# Designing a minibinder against an RCK N-terminal domain-containing protein

The target is an RCK N-terminal domain-containing protein from a bioreactor metagenome.

Target sequence: MYIIIAGCSKVGAILVKKLSEEGHDVAVIDRDPEKFEQLGNGCNCMTITGVPIDEDVLKEAGIEKADALAAVTDDDNTNIMIAQIARQLYRVPKVLLETDDPERQRVLTIMGLQIICPTTLTVESFFSEMLNEEGK

Starting binder: QRLERYLRFFKRLLKRIFFFIKLLLIFLEQRAEENEDEDEDDEEEVAEVIDFYADLIVEEIKRFIKEVEEEEKKDQ

Here is the predicted structure of the unmutated complex.
């Protein structure tokens, strides 16, 4: 698959490394090239320095032929913009975004976006562990 | 220059607002192309999406104001 990771955050860097190790073609975008140091010297991926809402940057990353995109920058509103550009303008088949605001999930689902909310996931993990479901 | 920094903040704000407006218009046009009479649930969903984009625009304006205020403090 050809996959775009918009944002070389902690989540983004780990995702890039894992997807590359599985043999996928990965492009990663970040405005700060120092963030790419998280990937190490052996990552077989394409790095693109630029603002990820810039259509020229997205085209350089190959958005017109992308099979999937994950928006994982540090800014939720930027992630929403990237995801909507990918889904609505470029018709990328699989678009995921990170948002840390669970109240946005309903309306983003109405627009057909798939959301990963770290706050919701974290709460679910604490709730499960505090109620002591043995074996998980 | 202070004025040049404010112009950069403002240009960034305008670009982000125009993206949100463009995306809202695309959504509205796609919903309008449905060839059946829409029911009340569709109208409520459209209103919710409009409110969502309006809230995003307000957030960007608030962030811009905060950035300007912080820049003013640095120059004191």
């Amino acid at each position: 698959m050809y996959i775009i990771i918009a944002g070389c955050s902690k989540v983004g860097a780990i995702l890039v490394k894992k997807l590359s190790e599985e043999g996928h073609d990965v492009a990663v975008i970040d405005r700060d090239p120092e963030k790419f140091e998280q990937l190490g010297n052996g990552c077989n991926c394409m790095t693109i320095t630029g603002v990820p809402i810039d259509e020229d940057v997205l085209k350089e990353a190959g958005i017109e032929k992308a099979d999937a995109l994950a928006a994982v920058t540090d800014d939720d509103n930027t992630n929403i913009m990237i995801a909507q550009i990918a889904r609505q303008l470029y018709r990328v088949p699989k678009v995921l975004l990170e948002t840390d605001d669970p109240e946005r999930q309903r309306v983003l689902t109405i627009m057909g976006l798939q959301i990963i909310c770290p706050t919701t996931l974290t709460v679910e993990s604490f709730f499960s562990e505090m109620l002591n479901e043995e074996g998980k | 220059q202070r004025l040049e920094r404010y112009l950069r903040f403002f240009k960034r704000l305008l670009k982000r607002i125009f993206f949100f407006i463009k995306l809202l218009l695309i959504f509205l046009e796609q919903r309008a192309e449905e060839n059946e009479d829409e029911d009340e649930d569709d109208e409520e969903e459209v209103a919710e999406v409009i409110d969502f984009y309006a809230d995003l625009i307000v957030e960007e304006i608030k962030r811009f104001i905060k950035e300007v205020e912080e820049e003013e403090k640095k120059d004191q």

All structures and binding outcomes described here are computed predictions, not laboratory measurements.

## Contacts along both binder helices

What does R8A/R12E/D42Q/L56N do to the starting binder, the initial template?

Result: The variant ranks worse, and the model cannot place it reliably. Of the mutated residues, only L56 has a steady contact in the template, with target I80. A polar asparagine may suit that hydrophobic neighbor poorly, but its effect is not isolated.

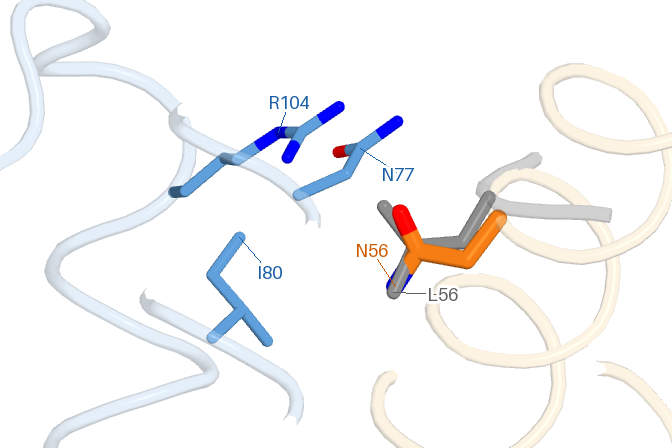
Binder L56N near target N77, I80 and R104, with the old side chain gray, the new one orange and target residues blue. Only one of the repeated predictions is pictured each time, with dashes for its possible hydrogen bonds; the text follows the consensus of the predictions, so the two can differ.

How does the chemically conservative set R16K/E45Q/E48N/E59D fare?

Result: The predicted effect is negative. In the template, R16, E48 and E59 form salt bridges with target D75, R106 and R104, respectively, while E45 rests against target I110. Changing reach or charge could disturb these pairings, although the variant's position is too uncertain to tell.

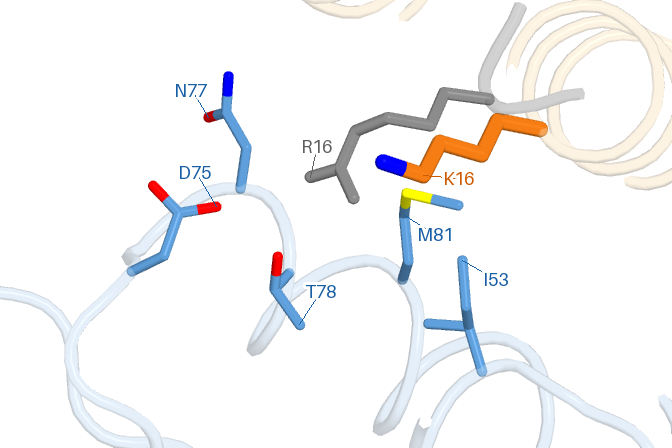
Binder R16K with target I53, D75, N77, T78 and M81.

What happens with R16Y/L23M/E48K/R63V?

Result: This variant is less likely to bind, by the model. It removes both arginines that pair with target D75, puts a positive lysine where E48 pairs with target R106, and replaces the leucine beside target Q84. Poorer charge matching is plausible, but no dependable pose confirms it.

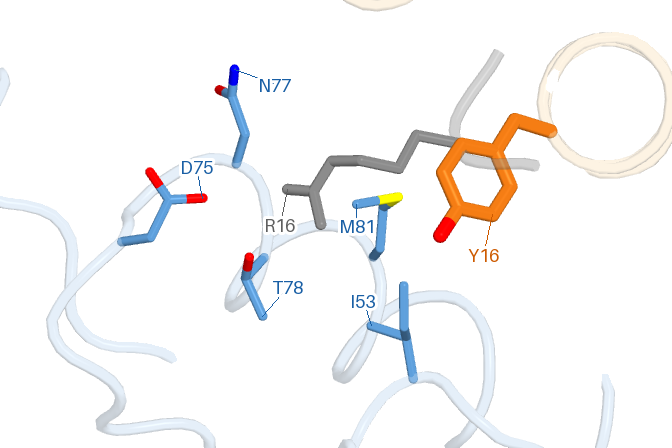
Binder R16Y with target I53, D75, N77, T78 and M81.

Where does I26M/F52Q/L56W/R63H rank?

Result: It ranks lower. The template's F52 lies among target I80, V107, L108, M111 and R104, a largely hydrophobic patch that glutamine would probably cover poorly. Tryptophan at binder position 56 might also crowd target I80. The new binding geometry is unresolved, so no single mutation can be blamed.

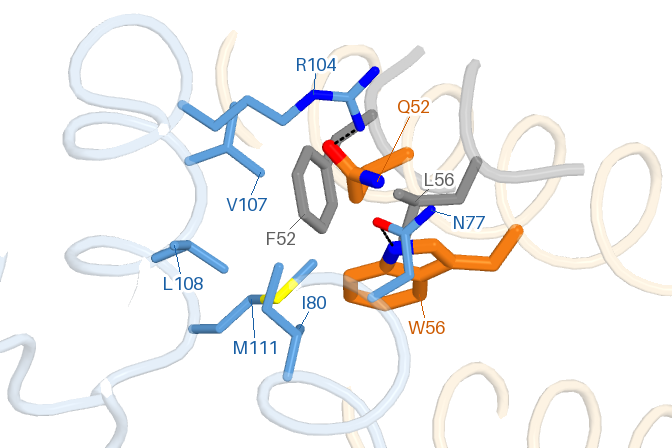
Binder F52Q and L56W among target N77, I80, R104, V107, L108 and M111.

Does R8A/E48L change the prediction?

Result: The ranking is about the same, and the starting binder remains the template. Binder position 8 has no lasting contact either way. L48 gives up the salt bridge with target R106 and only grazes that area, but binder E44 now pairs with R106, which may compensate.

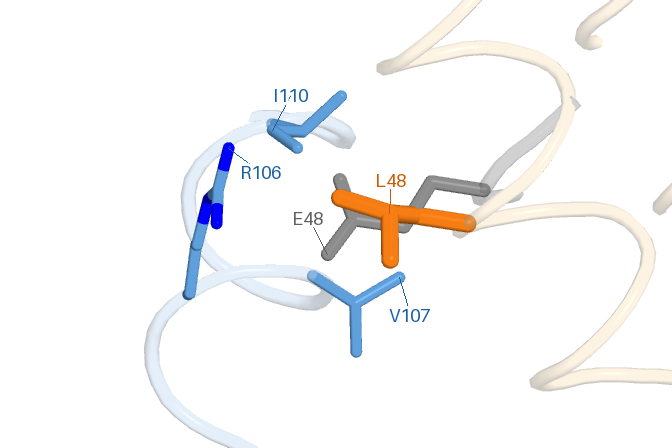
Binder E48L beside target R106, V107 and I110.

## The flanks near target I53 and I110

What is the effect of R12E/F19L?

Result: It brings a predicted gain, and the variant becomes the template. L19 keeps the phenylalanine's hydrophobic contacts with target I53, M81 and I85. E12 brushes target R31, where a negative side chain may be more welcome than arginine. Elsewhere, binder K22 gains a salt bridge with target E55, and binder L23 reaches target I85. Either mutation, or both, could be responsible.

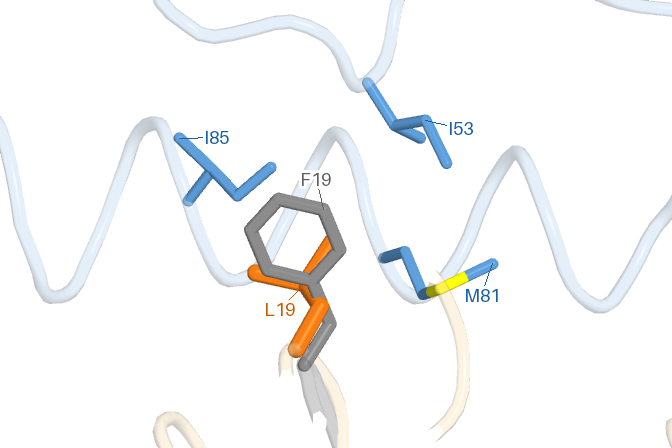
Binder F19L with target I53, M81 and I85.

How does the model respond to E45M?

Result: The predicted effect is neutral, and the mutation is not kept. Methionine lies against target I110 just as glutamate does, suggesting that extra hydrophobicity here adds little.

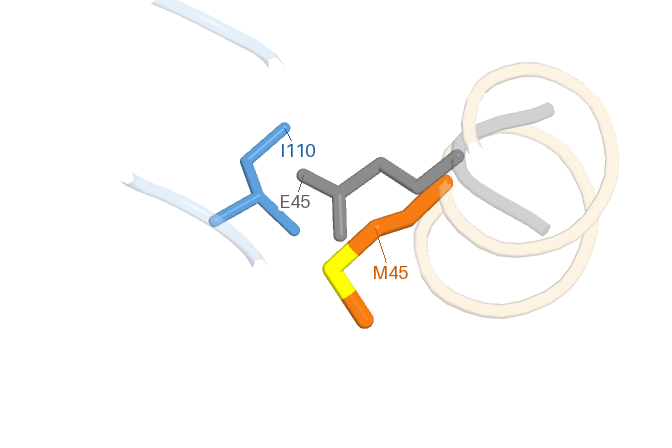
Binder E45M beside target I110.

What does R16Y do on its own?

Result: The model predicts a loss. Arginine touches target I53 and M81, hydrogen-bonds to T78 and pairs with D75, whereas tyrosine retains only the I53 contact. Binder K22, I26 and F27 also lose their respective contacts with target E55, L89 and M111. A flexible chain with a polar, charged tip seems to fit this mixed surface better than a rigid ring.

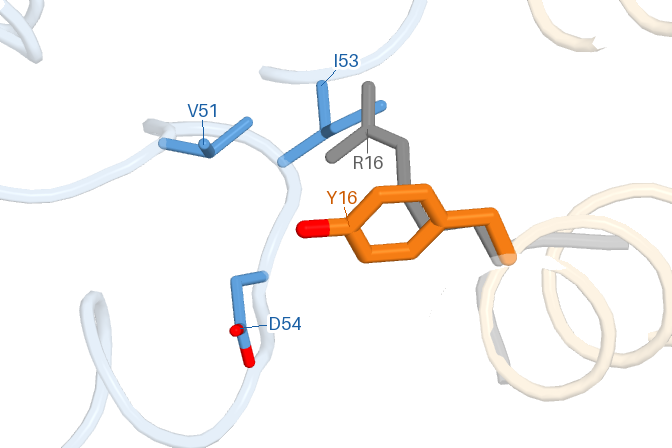
Binder R16Y near target V51, I53 and D54, with the old binder laid onto the new pose.

How does L23A/E48A compare with the template?

Result: It ranks worse. L23 sits against target Q84 and I85, while A23 only skims Q84. A48 loses target R106 and scarcely reaches V107. Binder R16 also loses target D75 and approaches the like-charged R31, although binder K15 gains a salt bridge with target D54 and binder I26 meets target Q88. Since an earlier variant tolerates losing E48, reduced packing at position 23 is a reasonable but unproven explanation.

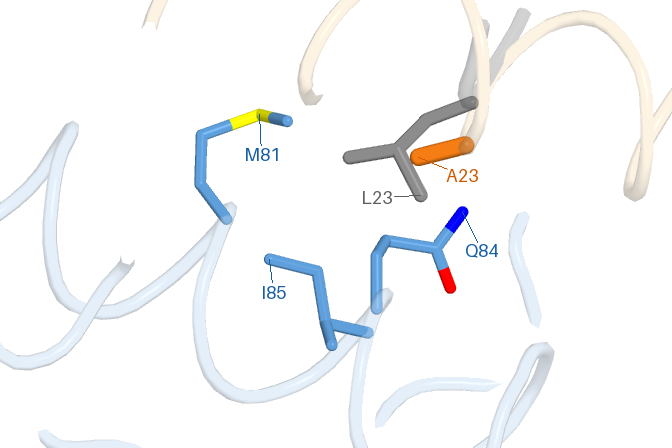
Binder L23A with target M81, Q84 and I85.

What follows from E48F/F52Y/Y53I/E60N?

Result: A large predicted loss follows, with no trustworthy placement of the binder. The mutations remove the charge that pairs with target R106 and the tyrosine that hydrogen-bonds to target Q84. They also add a hydroxyl to F52, which may be costly in its hydrophobic surroundings. Any relief from moving E60's negative charge away from target D75 is apparently outweighed.

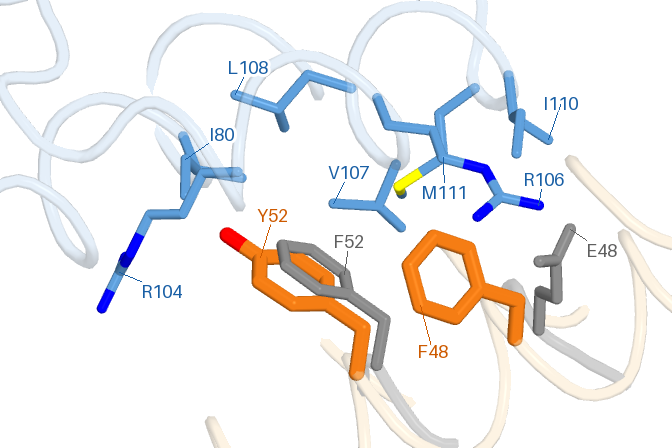
Binder F52Y and E48F among target I80, R104, R106, V107, L108, I110 and M111.

## The target helix from N77 to L89

What does F20E do?

Result: The variant ranks about level with the template and is not adopted. Glutamate contacts target M81, as phenylalanine does, and binder E60 is no longer close to the like-charged target D75. The phenyl ring seems to contribute little that glutamate cannot replace.

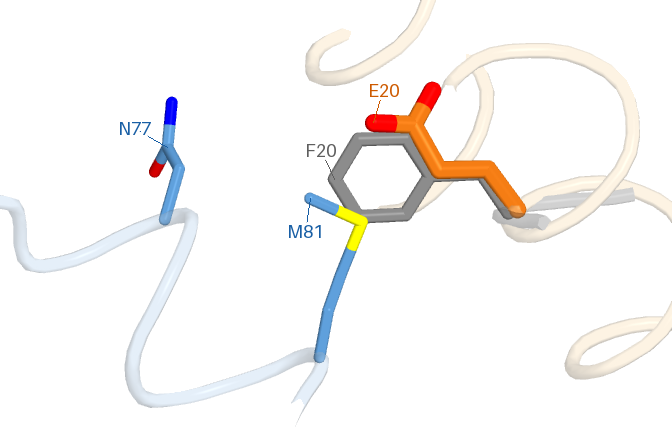
Binder F20E beside target N77 and M81.

What does F20W do?

Result: This variant is far more likely to bind, by the model, and becomes the template. Where F20 meets only target M81, W20 spans N77, I80 and M81. The larger indole probably fills space that neither phenylalanine nor glutamate covers. Binder I26 gains target Q88, while binder L19 loses target I85. Binder E60 also leaves target D75, but that happens with F20E too, so it is unlikely to explain the gain.

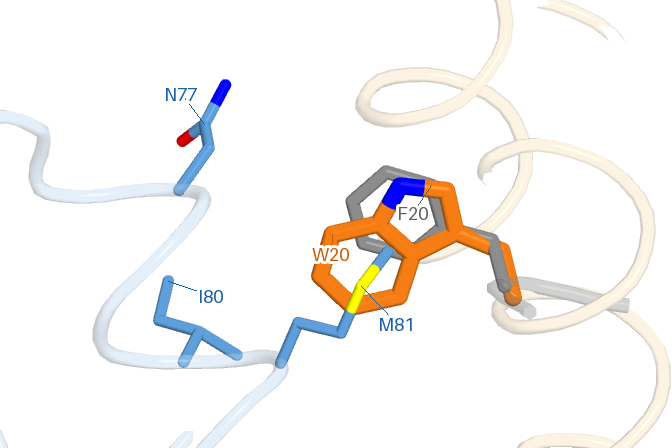
Binder F20W with target N77, I80 and M81.

How does W20N/K22V/Q30L/R63H fare?

Result: It ranks far lower. N20 retains only target M81, V22 loses the lysine's contact with target L89, and H63 loses the salt bridge with target D75. Binder position 30 stays in marginal contact with target Q88 and R91. Losing the indole probably matters, given the effect of F20W alone, but the other losses may contribute.

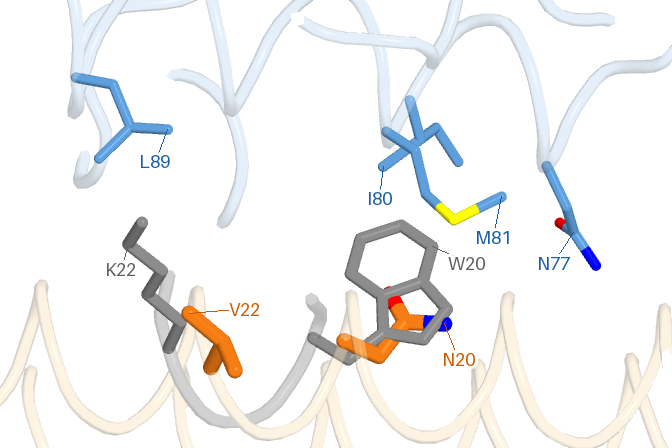
Binder W20N and K22V with target N77, I80, M81 and L89.

What is the outcome of Y6L/L23F/L28I/E60D?

Result: The predicted effect is positive, and all four mutations enter the template. F23 keeps leucine's contacts with target Q84 and I85 and also lies against Q88 and L89, whereas L23 has a backbone hydrogen bond to Q88. The other mutated positions have no steady target contact before or after, so broader coverage by the ring is a plausible cause, though not an isolated one. Binder F27 gains target I110. The improvement comes even as binder R16 loses its salt bridge with target D75 and binder I26 loses target L89.

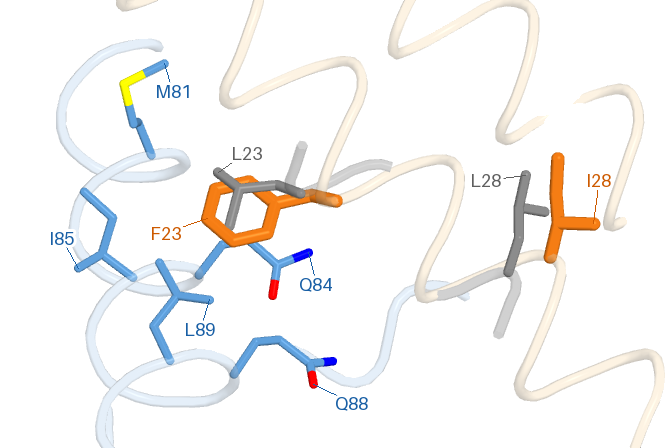
Binder L23F and L28I with target M81, Q84, I85, Q88 and L89.

## In and around the binder's second helix

Does the charge reversal E43K matter?

Result: The prediction is essentially unchanged, so the template stays. Neither side chain makes sustained contact with the target, which probably explains the indifference.

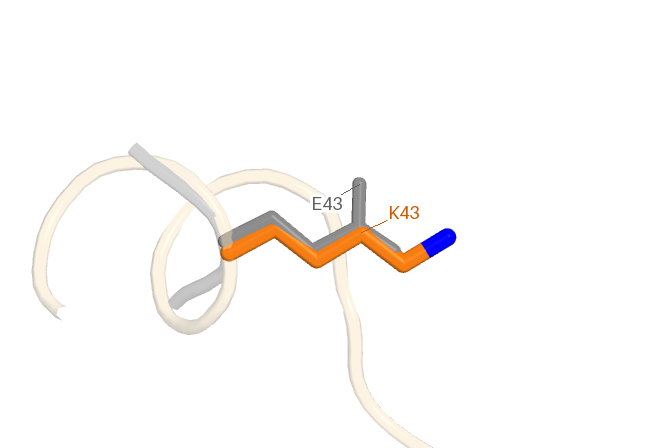
Binder E43K, with no target residue close enough to be drawn.

Where does I26M/Y53I/L56N/R63Q rank?

Result: It ranks far worse. Binder I53 loses the tyrosine's hydrogen bond to target Q84 and its contact with M111, and binder Q63 no longer pairs with target D75. Binder F23 and V49 also lose target Q88 and I110, respectively. There are new contacts too: M26 reaches target L89, N56 hydrogen-bonds to target N77, and R16 regains target D75. These apparently cannot offset the losses, although each mutation's share is unknown.

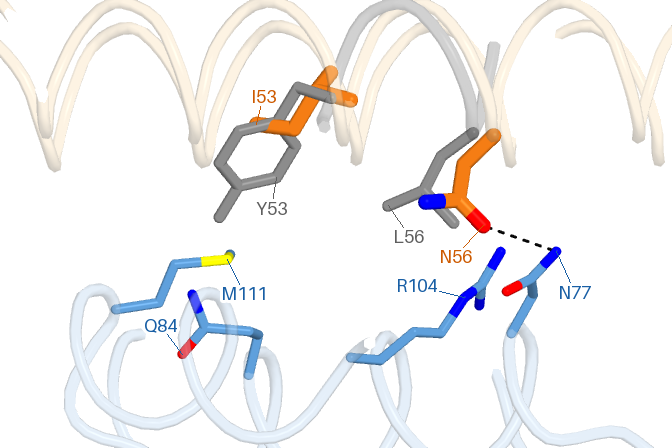
Binder L56N and Y53I with target N77, Q84, R104 and M111.

## The whole interface

The best design overall carries Y6L/R12E/F19L/F20W/L23F/L28I/E60D. It ranks far higher than the starting binder, and the model is confident in its interface.

Final binder: QRLERLLRFFKELLKRIFLWIKFLLIFIEQRAEENEDEDEDDEEEVAEVIDFYADLIVEDIKRFIKEVEEEEKKDQ

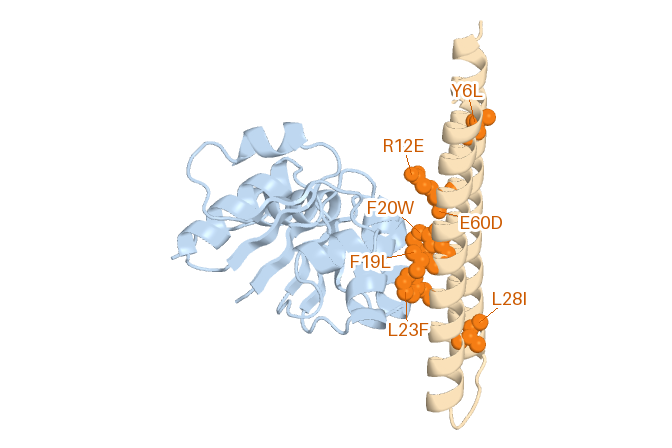
The final complex, with the target pale blue, the binder pale orange and side chains that differ from the start as orange spheres.

On the binder's first helix, the predictions favor broad aromatic side chains along the target helix from N77 to L89. Tryptophan at position 20, covering target N77, I80 and M81, has the clearest support. F23 and L19 are favored within combined mutations. Position 16 prefers arginine to tyrosine, contacting target I53, T78 and M81 even without a salt bridge to D75.

On the second helix, the favored designs keep F52 in the hydrophobic patch around target V107, L108 and M111, and Y53 hydrogen-bonded to target Q84. They also keep L56 near target N77 and I80, a negative E59 opposite target R104 and a positive R63 opposite target D75. Evidence for these positions comes only from variants with several mutations. Binder positions 43, 45 and 48 appear more tolerant.

The predictions argue against tyrosine at binder position 16, and against combinations that shrink positions 20 or 23, make position 52 more polar, remove the tyrosine at 53 or strip the charge from 63.